User: What is the target, and where does the binder sit on it?

Advisor: It is the toxin ParE1/3/4 from Microcella, possibly just one domain of it. The site spans a pair of helices, the strand near the N-terminus and nearby loops, mixing hydrophobic and charged side chains.

User: The target sequence is: MSGAGRLLRVAAEAKDDLRQLLEWSGTSYGPGARDDYEELIEQAIMALLANPEVQGSRRRDELSRGVRSFHLRGVLRRTVSDPRHALYFRYDDRTLTLLRVLHERQDPRL

The starting binder, a nanobody, is: EVQLVESGGGLVQAGGSLRLSCVASGITLNSRLHAWYRQPPGNERDWVATISRGEILYADSVKGRFTVSRDNAKNTLYLQMNSLEPEDTATYYCWDLYNQIWGQGTLVTVSS

The predicted pose of the binder on its target:
């Protein structure tokens, strides 16, 4: 019996990842692009909170047991045309923990 | 400094209603992901609801009874609680994703 409605936790590394990504987006492409990318990330988080195993969520046990990834291109009806980042997370019955937010070319084993 | 301040809690009889407010300062709530949690006396903090730009999710225990809304002009998040039950007794907190901050909480006590 899986529970809906998990506590969202964000690891310190993921908080830093989000800050850096959004700062870079704003600096490189302006505040509108930053807002669009922020919305995309929120849509992904909401999808995972609703169902951590939603389509596009992949097991990544090779990185660490229980880890999953969700590439932002998996968000449906998005305004960002070619997102290049993925969310890395773990979950249990009570909590979804966002571990990292990394560019697809970054090594997730970090 | 970024702060979230909850208010609107109090004592209410079962079947009653309350509206909680969460006023943000130092940030704009404008479409950012926020949540309501609650902590029943002697228990862990439980998720209640999450709001983003176009989507709101509710815990099964509150669906149909609680409604989240946001007033960007007032920089305020609301939780409308209807058909309150004694099991809804808790300190209610609002939470901000990007700053990872909680408010101080507002106590709701539902008497039978």
């Amino acid at each position: 019996m899986s529970g809906a409605g998990r506590l969202l936790r964000v690891a310190a590394e993921a908080k830093d990842d989000l800050r850096q990504l959004l700062e870079w987006s704003g600096t490189s492409y302006g505040p509108g692009a930053r807002d669009d990318y922020e919305e995309l990330i929120e849509q992904a988080i909401m999808a995972l909170l609703a169902n951590p195993e939603v389509q596009g969520s992949r097991r990544r046990d090779e990185l660490s047991r229980g880890v999953r990834s969700f590439h932002l291109r998996g968000v449906l009806r998005r305004t960002v045309s070619d997102p290049r980042h993925a969310l890395y997370f773990r979950y249990d019955d009570r909590t979804l923990t966002l571990l990292r937010v990394l560019h697809e070319r970054q090594d997730p084993r970090l | 400094e970024v702060q979230l301040v909850e208010s609107g809690g109090g004592l209410v009889q079962a079947g009653g209603s309350l509206r909680l407010s969460c006023v943000a300062s130092g940030i704009t709530l404008n479409s950012r992901l926020h949540a309501w949690y609650r902590q029943p006396p002697g228990n862990e903090r439980d998720w209640v609801a999450t709001i983003s730009r176009g989507e709101i999710l509710y815990a099964d225990s509150v669906k149909g009874r609680f409604t989240v809304s946001r007033d960007n002009a007032k920089n305020t998040l609301y939780l409308q609680m209807n058909s309150l039950e004694p099991e809804d007794t808790a300190t209610y907190y609002c939470w901000d994703l990007y700053n990872q901050i909680w408010g101080q909480g507002t106590l709701v006590t539902v008497s039978s």

How do they meet?

Advisor: The structures and binding outcomes here are all computed predictions, not measurements. Numbering runs sequentially along each chain, without an antibody scheme. The binder's CDR1 and CDR2 lie around the target's Glu38, Glu39, Glu42 and Met46. CDR3 reaches the target's Leu8, Val10 and Leu22, while the framework meets its N-terminal stretch and Arg94.

User: Would S52R+R53F be a predicted step backward for this binder?

Advisor: Yes, predicted binding worsens sharply. In the starting CDR2, Ser52 rests on the target's Met46 and Arg53 forms a salt bridge with its Glu39. The variant has no reliable pose, so its contacts are unknown. Crowding by arginine at 52 is one possible cause.

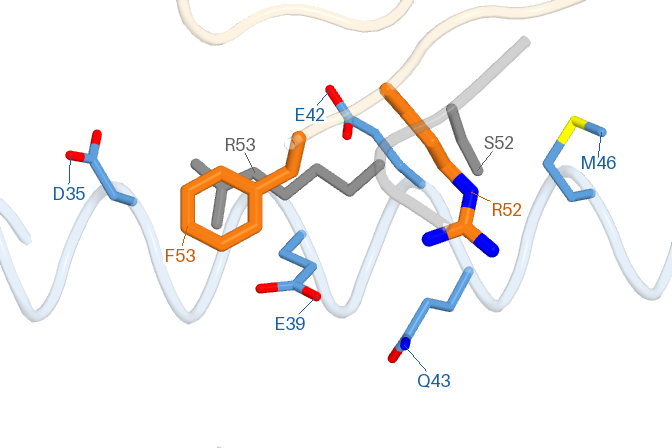
S52R+R53F near the target's Glu39, Glu42 and Met46, with old side chains gray, new ones orange and target residues blue. Each close-up shows one of several predicted models, with close polar atoms joined by dashes; only those that persist from model to model count as bonds in the text.

User: What verdict would you give Y98W?

Advisor: Very favourable; predicted binding rises greatly. Tyr98 in CDR3 lies against the target's Leu22, Glu38 and Glu42. Tryptophan keeps those contacts, reaches the target's Leu18 and Ile41, and hydrogen-bonds to Glu42. Its larger ring probably fills this hydrophobic patch better while offering an NH to the acid. The binder's Leu97 also gains contact with the target's Ile45. This becomes the best design so far.

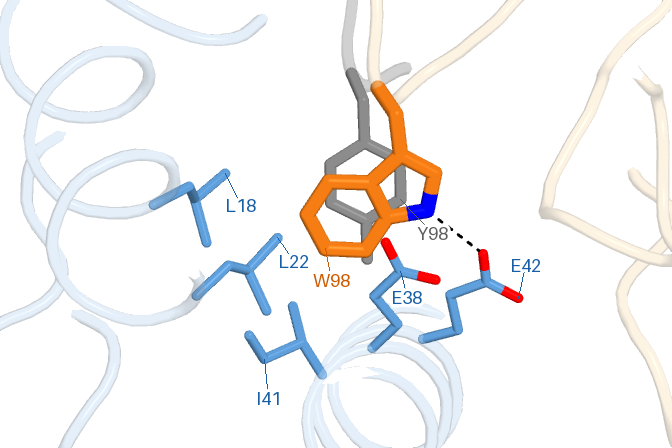
Y98W among the target's Leu18, Leu22, Glu38, Ile41 and Glu42.

User: What would you expect from L97S+Q100R?

Advisor: Expect much weaker binding. In CDR3, Leu97 touches the target's Ile45, and Gln100 its Val10 and Lys15. The variant finds no convincing placement. Serine gives up hydrophobic surface and arginine could repel that lysine, so either might be responsible.

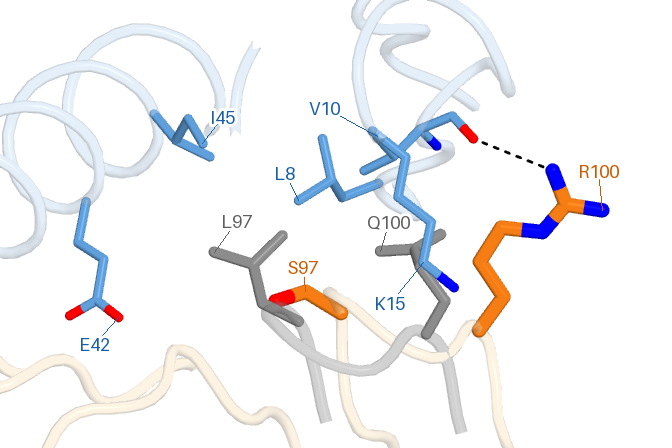
L97S+Q100R near the target's Val10, Lys15 and Ile45.

User: With T50V+E55I+L97D, is modelled binding tightened or loosened?

Advisor: Greatly loosened, by the look of it. Thr50 and Glu55 in CDR2 both lean on the target's Met46, but no dependable pose shows what their replacements do. Aspartate at 97 would put a negative charge by the target's hydrophobic Ile45 and acidic Glu42, a plausible cause among the combined mutations.

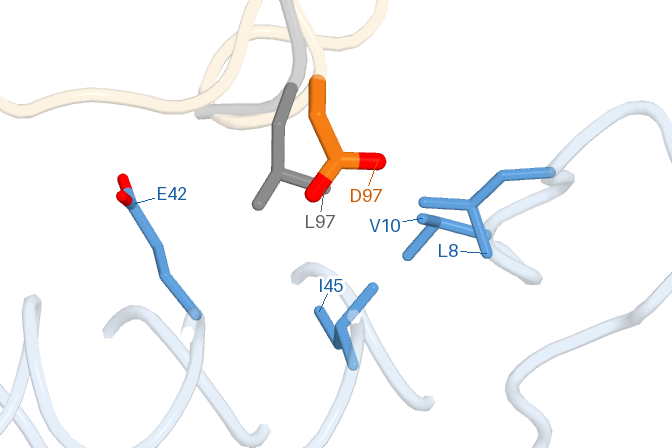
L97D laid onto the earlier design's pose, near the target's Leu8, Val10, Glu42 and Ile45.

User: Is the R32H+L33F variant predicted to bind less well than the best design so far?

Advisor: Yes, less well. In CDR1, histidine reduces Arg32's salt bridge with the target's Glu38 to a hydrogen bond. Phe33 keeps leucine's contacts with the target's Glu42, Ile45 and Met46 and adds Leu8. However, the binder's Leu57 loses the target's Ala50, and its Leu97 loses Ile45. The lost charge may matter, or the bigger ring may displace its neighbours.

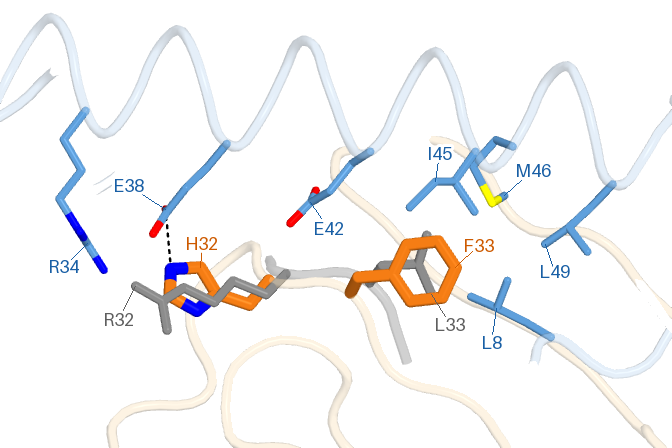
R32H+L33F near the target's Leu8, Glu38, Glu42, Ile45 and Met46.

User: Would I56W+W98K set the binder back in the predictions?

Advisor: Yes, modelled binding worsens severely, and the pose becomes uncertain. Ile56 in CDR2 only grazes the target's Met46, whereas Trp98 covers the patch around its Leu18, Leu22 and Ile41. Replacing that ring with a slender, charged lysine is the likelier cause, though tryptophan at 56 could contribute.

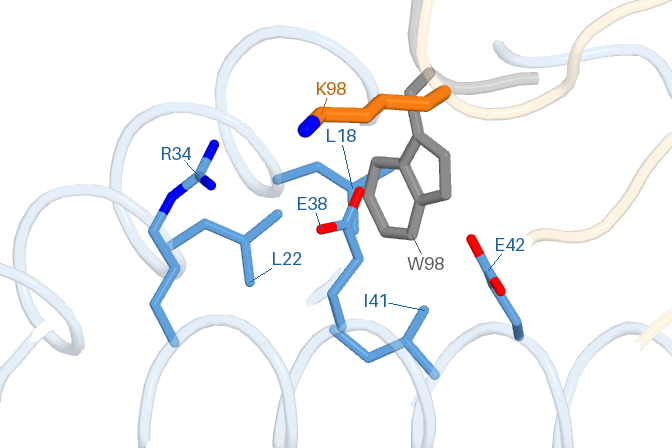
W98K near the target's Leu18, Leu22, Glu38, Ile41 and Glu42.

User: What is your verdict on S52Y+E55P+L57K?

Advisor: Unfavourable; predicted binding goes down. All these CDR2 positions start out against the target's Met46. Tyr52 and Lys57 stay there, but Pro55 loses contact, and Lys57 no longer reaches the target's Ala50. The binder's Trp47 also leaves the target's Arg6. Lysine probably suits this nonpolar surface less than leucine, and proline may distort the loop.

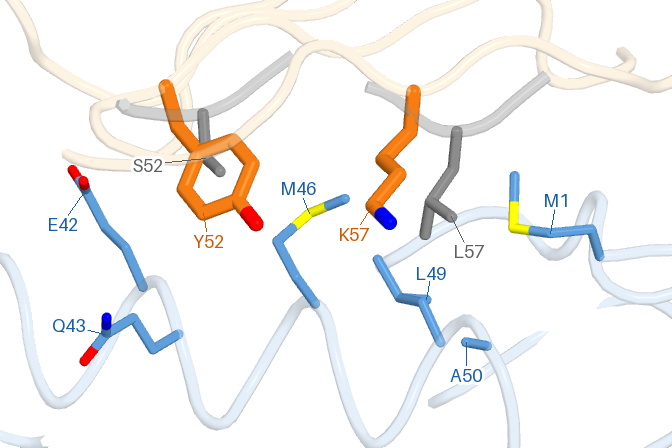
S52Y and L57K near the target's Met46, Leu49 and Ala50.

User: What would you expect if S52A+R53G were applied?

Advisor: Expect roughly unchanged binding. Ala52 touches the target's Met46 as serine does, while Gly53 gives up arginine's salt bridges with its Glu38 and Glu39. The binder's Arg32 gains one with the target's Glu42, which may compensate, and other contacts shift both ways. Neither the hydroxyl at 52 nor the charge at 53 seems essential. The best design so far stays the same.

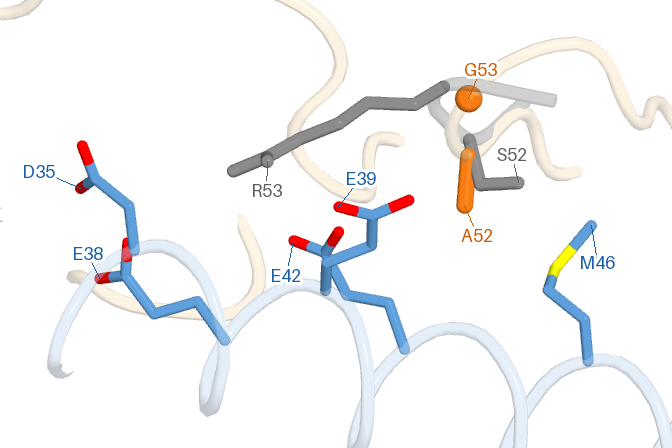
S52A+R53G near the target's Glu38, Glu39 and Met46.

User: Does L29I+L97F tighten or loosen predicted binding?

Advisor: It appears to tighten it. Position 29 in CDR1 has no lasting contact with the target either way. Leu97 reaches only the target's Ile45, whereas phenylalanine also meets its Leu8, Val10 and Leu18. Filling this hydrophobic pocket between strand and helices is the likely explanation, although the mutations are not tried separately. Both carry forward in the best design so far.

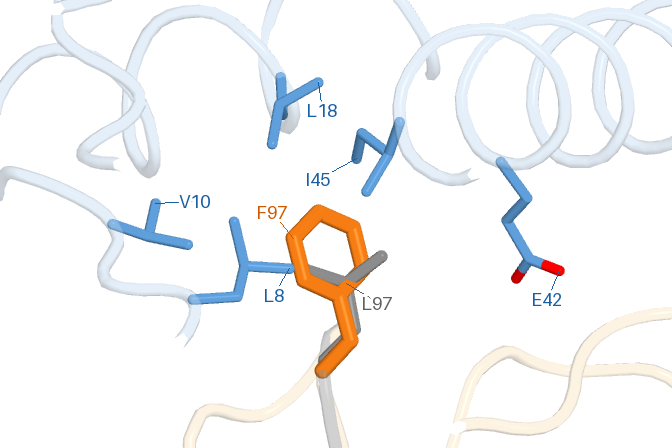
L97F among the target's Leu8, Val10, Leu18 and Ile45.

User: Does the W95N variant bind less well in the predictions?

Advisor: Yes, its modelled binding is weaker. Trp95, at the base of CDR3, rests on the target's Leu8, and asparagine loses that contact. The small polar amide probably cannot cover the leucine as the broad ring does.

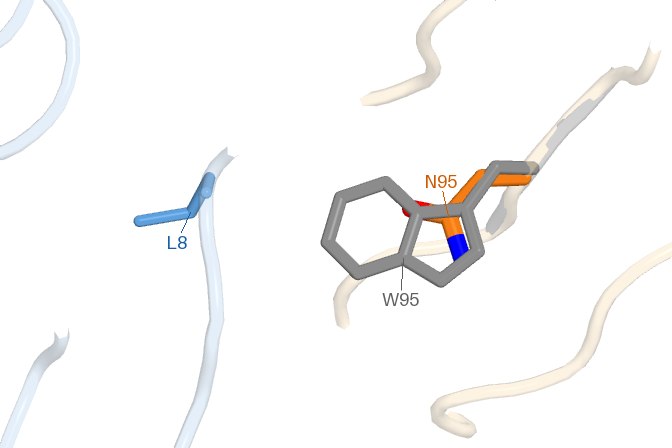
W95N beside the target's Leu8.

User: Would S31N+E55N+F97Y be a step backward for predicted binding?

Advisor: Yes, a large one. Asn31 in CDR1 skims the target's Glu42 as serine does, and Asn55 stays on its Met46. Tyr97 hydrogen-bonds to the target's Glu42 and keeps Leu8 and Ile45, but loses Val10 and Leu18. The binder's Tyr37 shifts its hydrogen bond from the target's Leu8 backbone to that of Arg6, and its Leu57 leaves the target's Leu49 and Ala50. The added hydroxyl may pull the ring out of the pocket, though this is not isolated.

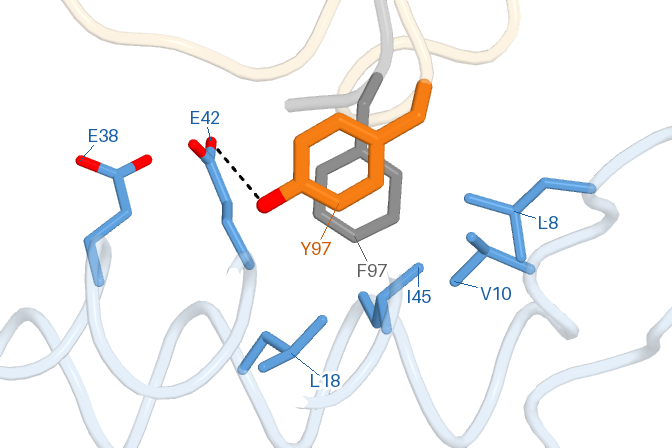
F97Y near the target's Leu8, Val10, Leu18, Glu42 and Ile45.

User: How would you judge S31N+R53K+G54D?

Advisor: Favourable; predicted binding goes up. Asn31 again just brushes the target's Glu42, and Lys53 preserves arginine's salt bridge with its Glu39. Unlike the glycine it replaces in CDR2, Asp54 comes near that same acid, which would normally be repulsive. These contacts do not explain the gain. It may be indirect, as the binder's Arg32 now lies against the target's Glu38 and Glu42 and adds a salt bridge with the latter. The whole set carries forward in the best design so far.

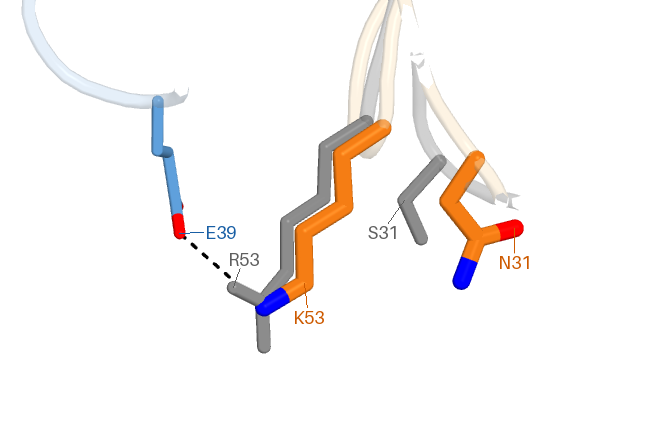
S31N and R53K, shown with the target's Glu39.

User: What should I expect from E55V+W98K?

Advisor: Expect weaker binding, most likely. Val55 stays on the target's Met46. Lys98 forms a salt bridge with the target's Glu38, but approaches its positive Arg34 and abandons Leu18, Leu22, Ile41 and Glu42. The binder's Glu44 and Arg45 also lose their bonds to the target's Arg94. A charge pair seems a poor substitute for tryptophan's broad contact.

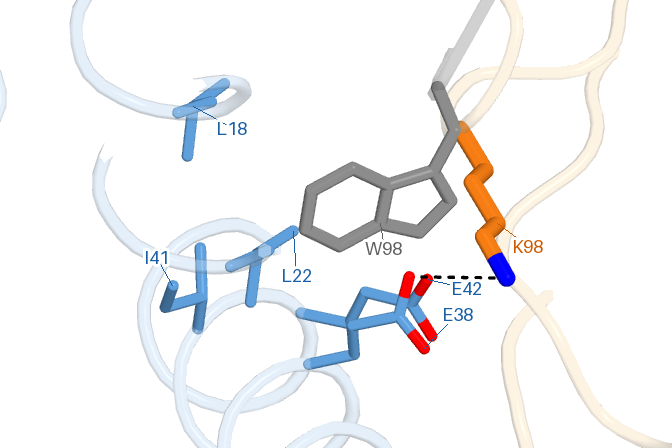
W98K with the target's Leu18, Leu22, Glu38, Ile41 and Glu42.

User: With S52D+K53Q+D54S, is computed binding tighter or looser?

Advisor: Looser, it seems. Asp52 still touches the target's Met46 but brings a negative charge near its Glu42. Gln53 contacts the target's Glu39 without a salt bridge, and Ser54 removes the like charge near it. Since the earlier variant with glycine at 53 holds level, repulsion at 52 is the stronger suspect.

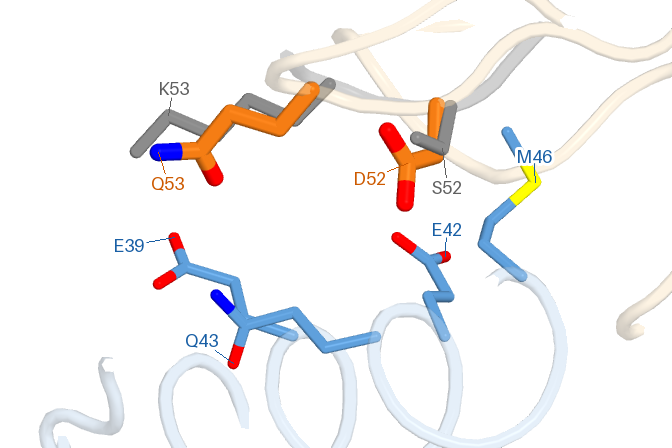
S52D and K53Q near the target's Glu39, Glu42 and Met46.

User: Is S52I+Y58P+F97W predicted to bind less well than the best design so far?

Advisor: Yes, far less well. Ile52 extends from the target's Met46 to its Glu42 and Gln43, and Pro58 in CDR2 loses tyrosine's faint contact with the target's Ala4. Trp97 keeps phenylalanine's contacts and hydrogen-bonds to the target's Glu42. Meanwhile, the binder's Arg32 loses its salt bridge with that acid, and its Trp98 leaves the target's Glu38. The extra bulk may disturb neighbours, or proline may bend the backbone; the contacts cannot settle which.

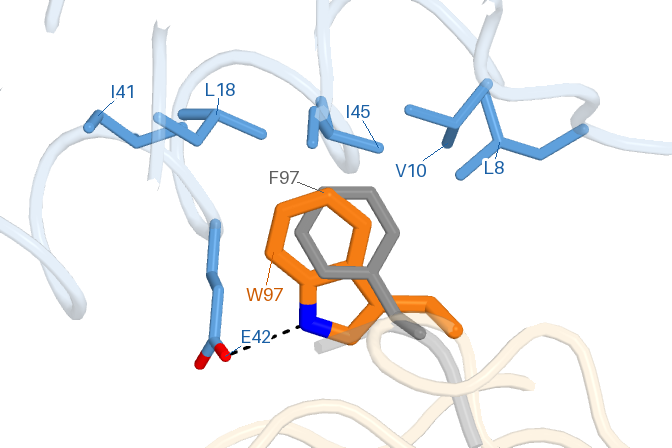
F97W among the target's Leu8, Val10, Leu18, Glu42 and Ile45.

User: Would A59S be a predicted step backward?

Advisor: No, predicted binding more or less stands still. Neither alanine nor serine at this CDR2 position stays in contact with the target, so the hydroxyl probably has little to affect. The mutation is not kept.

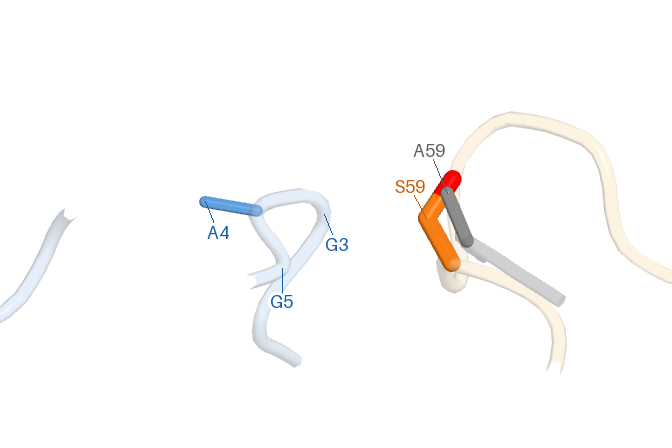
A59S near the target's Gly3, Ala4 and Gly5.

User: Which design is best overall?

Advisor: The one carrying L29I+S31N+R53K+G54D+L97F+Y98W. It is predicted to bind far better than the start, with a confidently modelled interface.

Its sequence is: EVQLVESGGGLVQAGGSLRLSCVASGITINNRLHAWYRQPPGNERDWVATISKDEILYADSVKGRFTVSRDNAKNTLYLQMNSLEPEDTATYYCWDFWNQIWGQGTLVTVSS

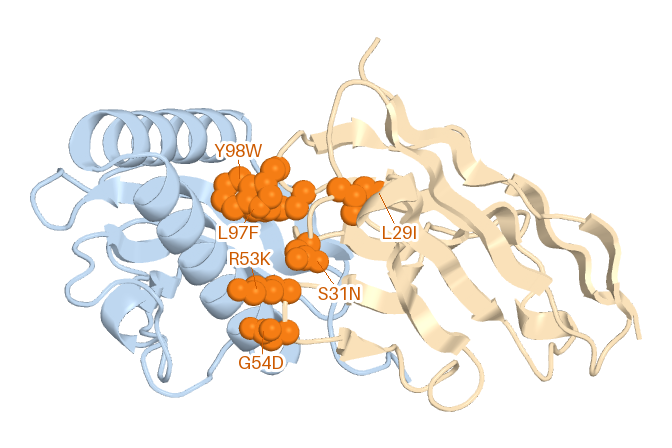
The whole final complex, with the target pale blue, the binder pale orange and side chains that differ from the start as orange spheres.

User: What does this target want from a binder?

Advisor: The predictions favour large hydrophobic rings in CDR3: Trp95 on the target's Leu8, Phe97 among its Leu8, Val10, Leu18 and Ile45, and Trp98 across its Leu18, Leu22 and Ile41 with a hydrogen bond to Glu42.

Around that core, they favour the binder's positive Arg32 against the target's Glu38 and Glu42, and its Leu33, Leu57 and a small residue at 52 around the target's Met46. The charge at binder position 53 appears optional. In the framework, Tyr37 and Trp47 hold the target's N-terminal stretch, while Glu44 and Asp46 pair with its Arg94, though none of these is varied.

The predictions argue against asparagine at binder position 95. With less certainty, because the mutations come in combinations, they also disfavour lysine at 98, polar side chains or tryptophan at 97, bulk or negative charge at 52, and proline in CDR2. An added hydrogen bond or salt bridge does not appear to make up for lost hydrophobic contact.